Student: The target is a lactococcin 972 family bacteriocin from Lactobacillaceae. Its sequence is: MNIKKTAIVLLASTSLGISIGSTINQNTAQAFSWHSSAIPTKLQGYWYATANHHQGVGIYRHYIRYSGEKAAHITKWRYAGNHFYKFHYTHSGGFTILLHYFGPHKITMDSFWHSYFR

The starting design is a 72-residue minibinder: DKEPKEARKEFDKLLKQYLKIIDEELSEKTIKDFIKKAKEYIKKFKKSKDEPIEDSVKFLTDLVKQLEKQQQ

Computed backbone of the complex, before any changes:
Amino acid sequence: MNIKKTAIVLLASTSLGISIGSTINQNTAQAFSWHSSAIPTKLQGYWYATANHHQGVGIYRHYIRYSGEKAAHITKWRYAGNHFYKFHYTHSGGFTILLHYFGPHKITMDSFWHSYFR
Amino acid sequence: DKEPKEARKEFDKLLKQYLKIIDEELSEKTIKDFIKKAKEYIKKFKKSKDEPIEDSVKFLTDLVKQLEKQQQ
């Protein structure tokens, strides 16, 4: 078991709309554990794509659905530090979905450069 | 414009390196190398007026600060 991983917390900037700050005990394996529970409530909802407001991504208790696509059933998720979240879905072929949470009104999905808002 | 494409390419390499650090138990040497490269990015793009690049600079600035605090 890797016990030396450090959970890193990014302090919020008002200009970015990111709100979070805490010190996490860096020797706990639970900070990097996968959970089969519902996706955190703060991530749930429908997010509009910044590049095209007619498109977006819905994030729900156990699935993620990009507009125009079939829902991806999420089998597990984990916090990956610095407000990153990873999601494993059925039939993924080993790939995961990466989310960066900037705050209540901004996230990115898979690419730091592809943002969504609500 | 060349700056946003260059910044995105360099940042994506840094983010990939960082995600390996948090997904794997990597050495203090690997973390120090990341900090060095992140500081080079910050210096190169700190004056950018492109909002996504400003976001990336702020993100890395805060991240480097936290990592350095942990290394003392």

Where does it sit on the target?

Tutor: Its first and third helices lie against target strands carrying F84 and L98 and a target loop carrying F112 and W113, with the target's positive R78, K86 and K106 nearby. All structures and outcomes here are computed predictions, with no binding measured. Each round makes replacements in the parent, the best design so far.

Student: Round one makes E25L and F59Y. The binder's loop residue E25 touches target K4, while F59, in helix 3, lies against target N82, F84, H100 and F112. Does the variant gain or lose predicted affinity?

Tutor: It loses predicted affinity, so the starting design stays. No reliable pose emerges. An added hydroxyl may suit that largely aromatic patch poorly, but either replacement could be responsible.

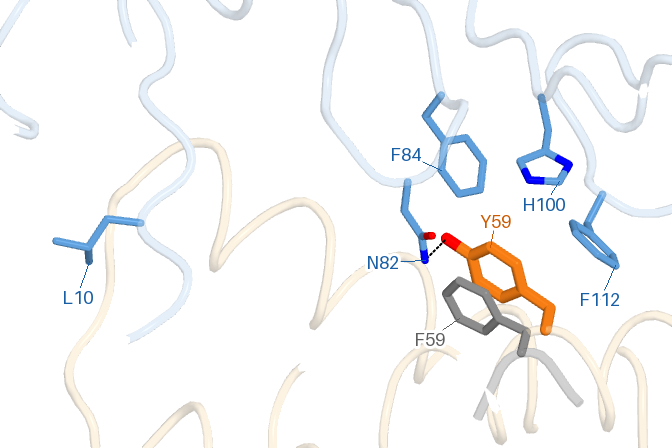
F59Y with target L10, N82, F84, H100 and F112, showing the old side chain in gray, the new in orange and target residues in blue. Throughout, dashed lines are the polar contacts of just the one model drawn; only those that persist from model to model count as bonds in the text.

Student: Round two is P4D, early in helix 1, where proline has no steady target contact. Might it be expected to bind more poorly?

Tutor: No, it is expected to bind better, and becomes the parent. The pose shifts, but D4 has no steady contact either, so its contacts don't explain the gain.

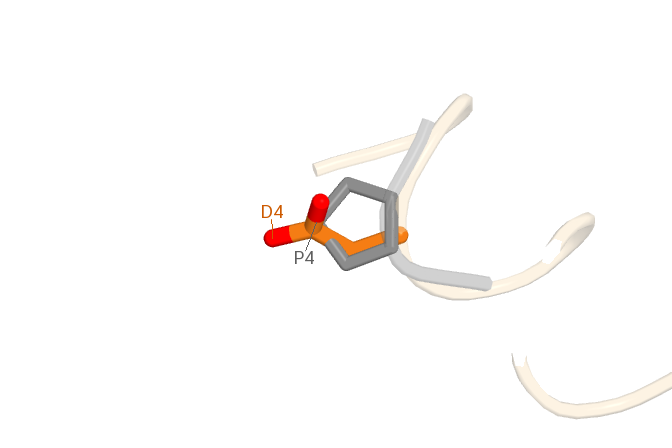
P4D, with no target residue near enough to draw.

Student: Round three is I22V, in helix 1. I22 rests on target A80 and has a backbone hydrogen bond with target K5. What happens to binding?

Tutor: It is predicted to stay put, and the parent is kept. V22 only grazes target R78 and A80. The binder shifts, losing D23's backbone hydrogen bond with target K5 and Q70's contact with target L11, apparently at little net cost.

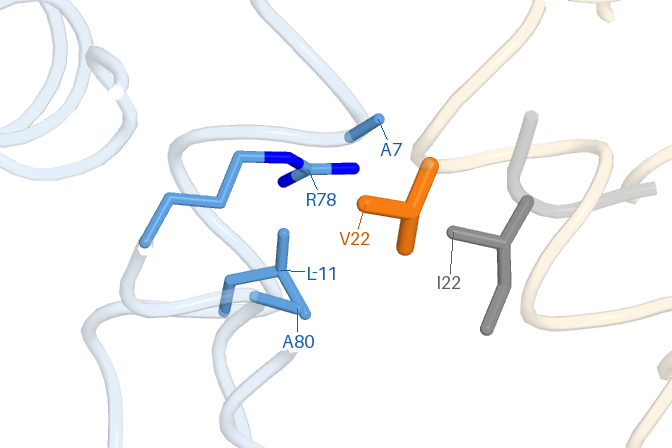
I22V with target A7, L11, R78 and A80.

Student: Round four combines E10D, F11W and E54K. F11, in helix 1, lies against target F112 and W113; neither glutamate has a steady partner on the target. Is binding enhanced?

Tutor: Yes, predicted binding is greatly enhanced, and all three carry forward. W11 meets the same two rings, while D10 and K54 make no lasting contact. In the shifted pose, D4 touches and hydrogen-bonds to target W113, and R8 bonds to target H114. The hydrogen bonds from D12 to target W113 and D23 to target K5 go, as does S56's packing against target F112. Tryptophan's broader ring plausibly suits the aromatic loop, though its contribution isn't isolated.

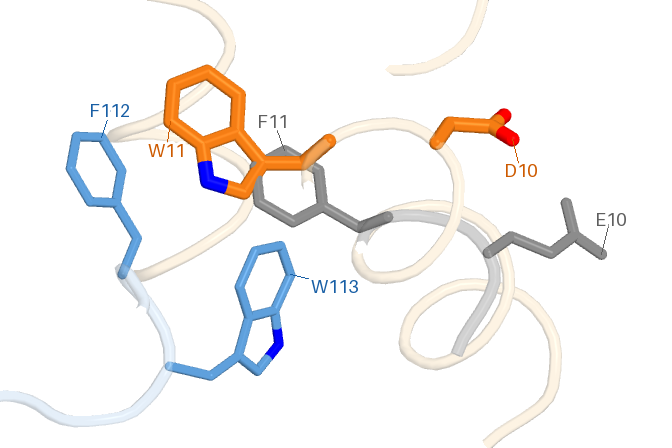
F11W and E10D with target F112 and W113.

Student: Round five makes E24Y, E25T and S56I. In the binder's loop, E24 has no regular contact and E25 touches target K4 and K5. S56, in helix 3, brushes target F112 and W113. Is affinity gained or lost?

Tutor: Predicted affinity is lost, so the parent stands. Y24 finds no partner, T25 skims target A29, and I56 settles against both rings. As the pose moves, Y18 gains a hydrogen bond to the target's G81 backbone, but R8 loses target H114 and W11 loses target W113. Those losses may outweigh the new packing.

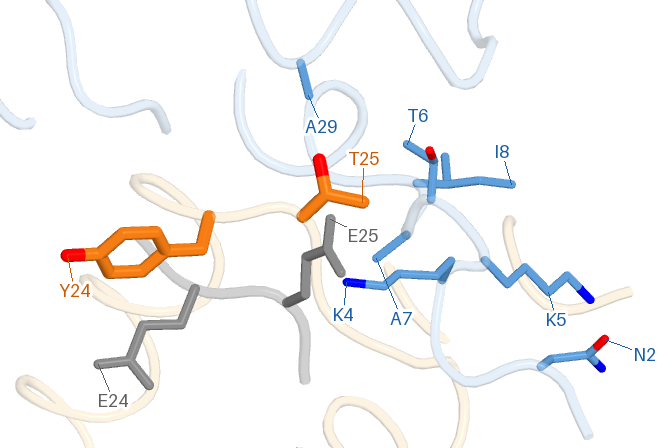
E25T and E24Y with target residues including K4, K5 and A29.

Student: Round six brings D4N, I22Y and P52W. D4 hydrogen-bonds to target W113, I22 touches target A80, and P52, in helix 3, meets target F112 and W113. Should we expect poorer binding?

Tutor: Yes, far poorer binding is expected, and none is kept. There is no dependable pose to inspect. Two much larger side chains may crowd the interface, although D4's lost charge could also matter.

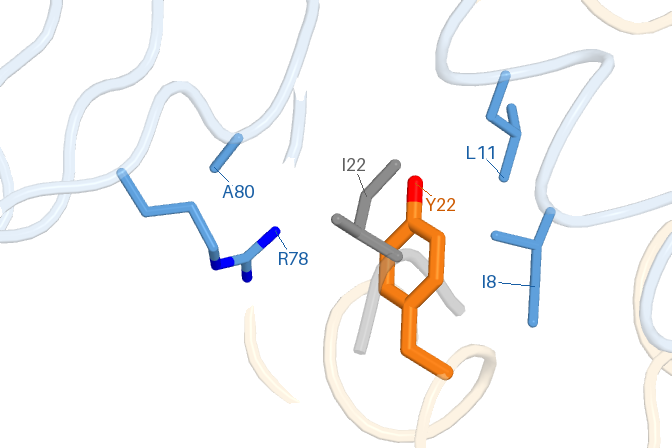
I22Y laid onto the parent's pose, with target I8, L11, R78 and A80.

Student: Round seven is R8E, W11Q and L26P. In helix 1, R8 lies along target W113 and bonds to target H114, and W11 contacts target F112 and W113. L26, in the loop, has no steady contact. What happens to binding?

Tutor: It is predicted to fall sharply, so the parent remains. The binder can't be placed with confidence. Reversing a charge and removing a ring probably undermine the hold on the aromatic loop, and proline might also distort the binder's own loop.

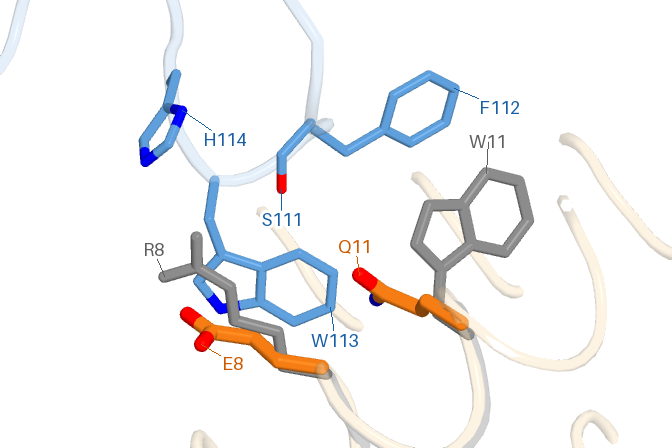
W11Q and R8E laid onto the parent's pose, with target S111, F112, W113 and H114.

Student: Round eight pairs D1N with S56V. D1, at the binder's tip, makes no lasting contact, and S56 only just reaches target F112 and W113. Is binding enhanced?

Tutor: Yes, predicted binding is enhanced, and this becomes the parent. N1 stays free, V56 nestles against both rings, and a shift lets Y18 hydrogen-bond to the target's G81 backbone. A small nonpolar side chain probably suits those rings better than serine's hydroxyl, though D1N may contribute. Isoleucine also packed here, with different companions, so packing alone guarantees nothing.

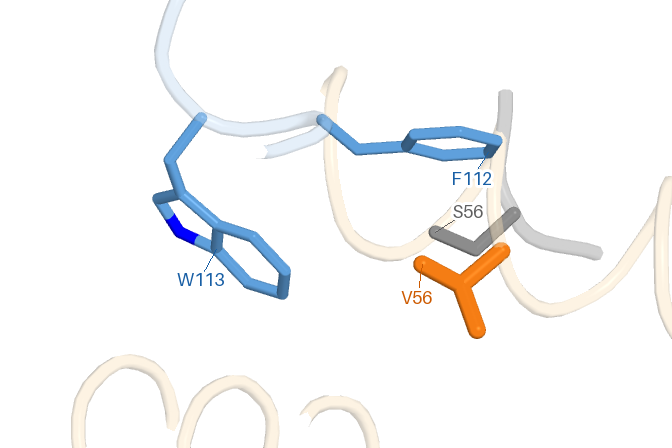
S56V with target F112 and W113.

Student: Round nine makes L15Y and E28W. L15, in helix 1, sits on target F84 and L98, and E28, in helix 2, touches target K4. Does affinity rise or fall?

Tutor: Computed affinity falls a long way, and both are dropped. Y15 keeps target L98 and hydrogen-bonds to the target's D110 backbone, but leaves target F84. W28 merely brushes target I3. The pose shifts and Q70 reaches target L10, while A7, R8 and W11 lose target W113, H114 and F112, respectively. The new hydrogen bond seems poor compensation for a looser grip on that loop.

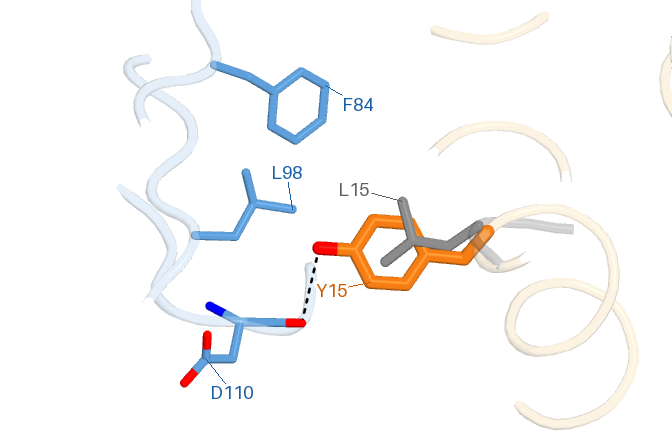
L15Y with target F84, L98 and D110.

Student: Round ten combines D4I, R8L and V56A. D4 and R8 both touch target W113 and hydrogen-bond to target W113 and H114, respectively. V56 lies against target F112 and W113. Might binding be poorer?

Tutor: Yes, much poorer binding is expected, with no trustworthy pose, so the parent stays. Isoleucine and leucine cannot make side-chain hydrogen bonds, and alanine offers less surface than valine. Any of these could contribute.

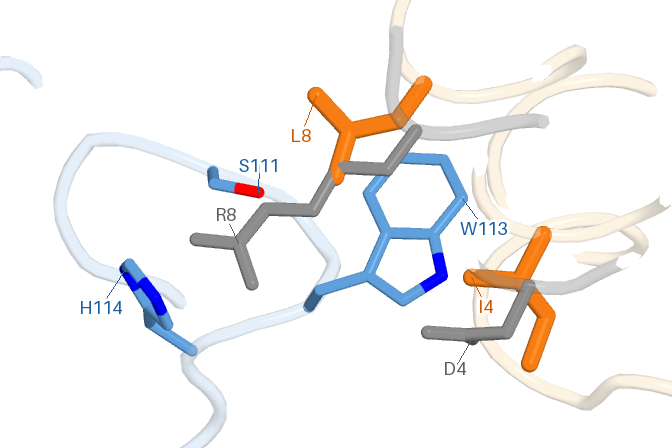
R8L and D4I with target S111, W113 and H114.

Student: Round eleven is I31V and L67F, facing the target's helix. I31, in helix 2, grazes target K4 and I8; L67, in helix 3, rests on target I8 and L11. What happens to binding?

Tutor: Predicted binding holds about level, and neither is kept. In a shifted pose, V31 meets target A7 and F67 meets target I3. This region seems to accept alternative nonpolar pairings.

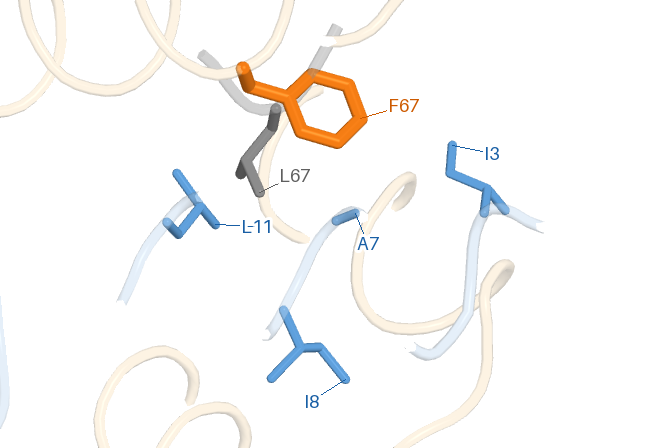
L67F with target I3, A7, I8 and L11.

Student: Round twelve makes Q66E and Q70K, late in helix 3, where both glutamines touch target L11. Is binding enhanced?

Tutor: No, it is essentially unaltered in the prediction, and the parent stays. The pose moves, with E66 skimming target T14 and K70 lying against target L10 and I20. I22 picks up target L11, and L26 target A7. These contacts may simply substitute for the old ones.

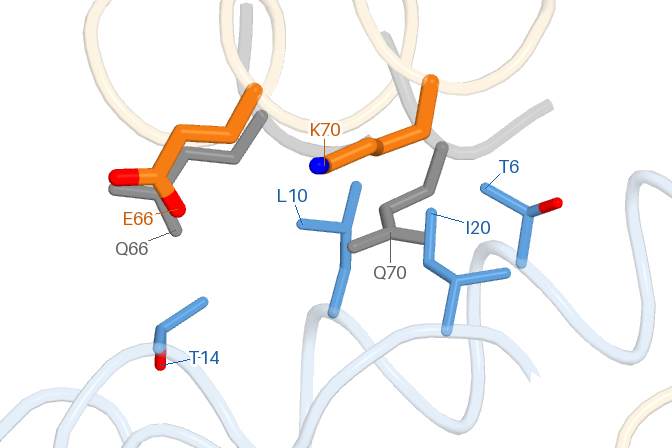
Q70K and Q66E, with the parent laid onto the new pose beside target T6, L10, T14 and I20.

Student: Round thirteen is D55E, in helix 3. D55 lies against target F102 and F112 and forms a salt bridge with target K106. Does the variant gain or lose affinity?

Tutor: It loses a great deal of predicted affinity and is set aside. E55 keeps the same partners, but E51 loses its own salt bridge to target K106, and Y18 its bond to the target's G81 backbone. The extra methylene may disturb the geometry around the lysine, though the contacts only partly explain so large a drop.

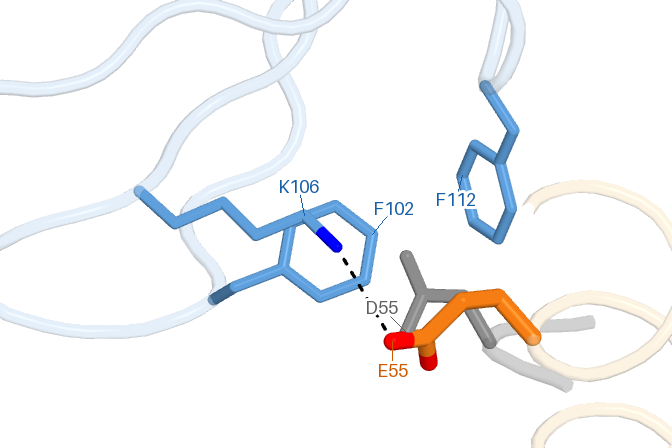
D55E with target F102, K106 and F112.

Student: Round fourteen takes L15Y alone, replacing the leucine that sits on target F84 and L98. Would poorer binding be expected?

Tutor: Yes, far poorer binding is expected, so leucine stays. Y15 touches target L98 but not F84. A7 loses target W113, W11 loses target F112, and Y18 loses target G81, although L63 gains target L11 and Q70 target L10. Tyrosine is therefore enough to do harm without E28W, probably because its bulk keeps helix 1 from seating closely.

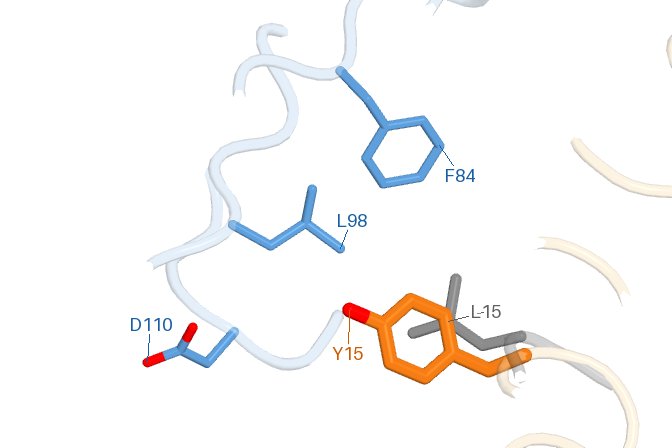
L15Y alone, with target F84, L98 and D110.

Student: Round fifteen is V56Y, at the valine lying against target F112 and W113. What happens to binding?

Tutor: It is predicted to drop steeply, and valine is retained. No pose is reliable. Tyrosine is likely too large for the space beside those rings, so an aromatic neighbour need not call for an aromatic partner.

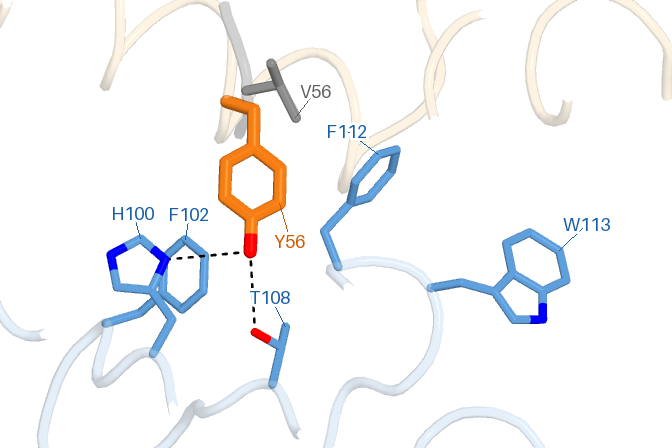
V56Y with target H100, F102, T108, F112 and W113.

Student: Round sixteen is Q66G, removing a side chain that touches target L11. Is binding enhanced?

Tutor: No, modelled binding is essentially unaltered, and the parent is kept. G66 has no steady contact, while F59 gains one with target H100. Together with round twelve, this suggests that Q66 contributes little.

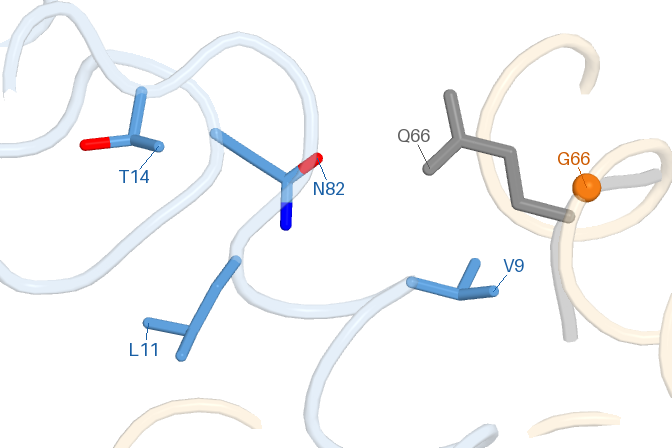
Q66G with target V9, L11, T14 and N82.

Student: Round seventeen combines Y18L, E25S and D55Q. Y18, in helix 1, rests on target N82 and F84, and hydrogen-bonds to target N82 and the backbone of target A80 and G81. E25 touches target K5, and D55 meets target F102, F112 and K106. Is affinity gained or lost?

Tutor: Much predicted affinity is lost, with no convincing pose, and the parent stands. Leucine lacks tyrosine's hydroxyl, and the other replacements remove negative charges beside target lysines. Each is a plausible cause, but they can't be separated here.

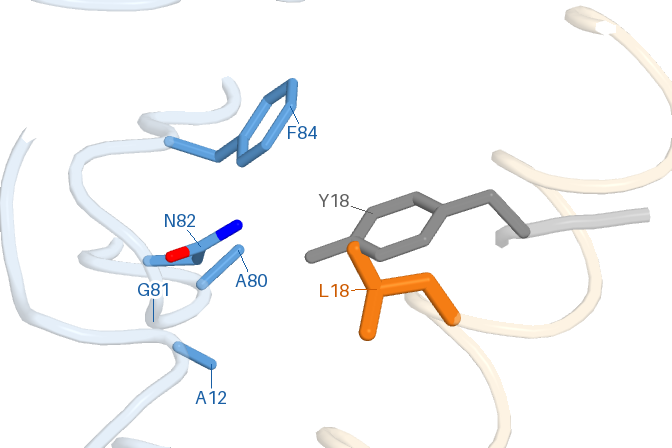
Y18L with target A12, A80, G81, N82 and F84.

Student: Round eighteen is E25I, at the loop glutamate touching target K5. Might it bind more poorly?

Tutor: Yes, poorer binding is expected, so glutamate stays. I25 makes no lasting contact with the target. A flexible acidic side chain probably suits the nearby lysines, which fits the setbacks in variants carrying leucine, threonine or serine here.

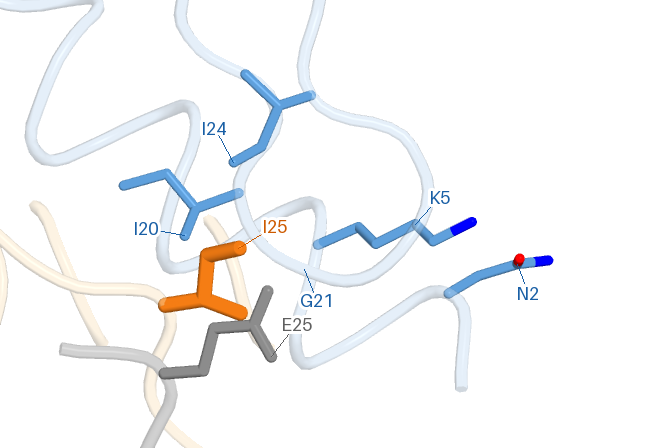
E25I with target N2, K5, I20, G21 and I24.

Student: Which design comes out best overall?

Tutor: The one from round eight, predicted to bind far better than the start, with a confidently modelled interface. It carries D1N, P4D, E10D, F11W, E54K and S56V: NKEDKEARKDWDKLLKQYLKIIDEELSEKTIKDFIKKAKEYIKKFKKSKDEPIKDVVKFLTDLVKQLEKQQQ

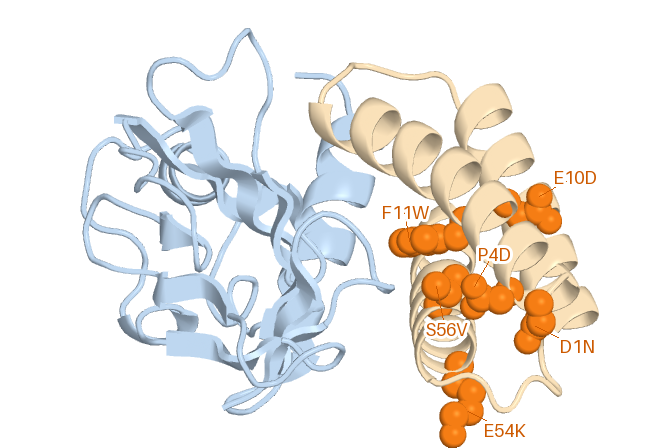
The whole final complex, with the target pale blue, the binder pale orange and side chains that differ from the start as orange spheres.

Student: What does this target want from a binder?

Tutor: The predictions favor a close fit around target F112 and W113, with a broad aromatic at binder position 11 and compact nonpolar residues at 52 and 56. Polar D4 and R8 add hydrogen bonds to target W113 and H114. On the target's strands, they favor leucine at 15, a hydrogen-bonding tyrosine at 18 and phenylalanine at 59, all against target F84. Several of these preferences rest on grouped replacements and remain tentative.

They also favor acids facing the target's positive residues: D23 by target R78 and K86, E25 by target K5, and E51 and D55 by target K106. Binder positions 31, 66, 67 and 70 tolerate the replacements tried, without predicted gain. What they disfavor is tyrosine's bulk at 15 or 56, stripping the polar groups from 4 and 8, removing the acid at 25, and lengthening D55, even with its charge preserved.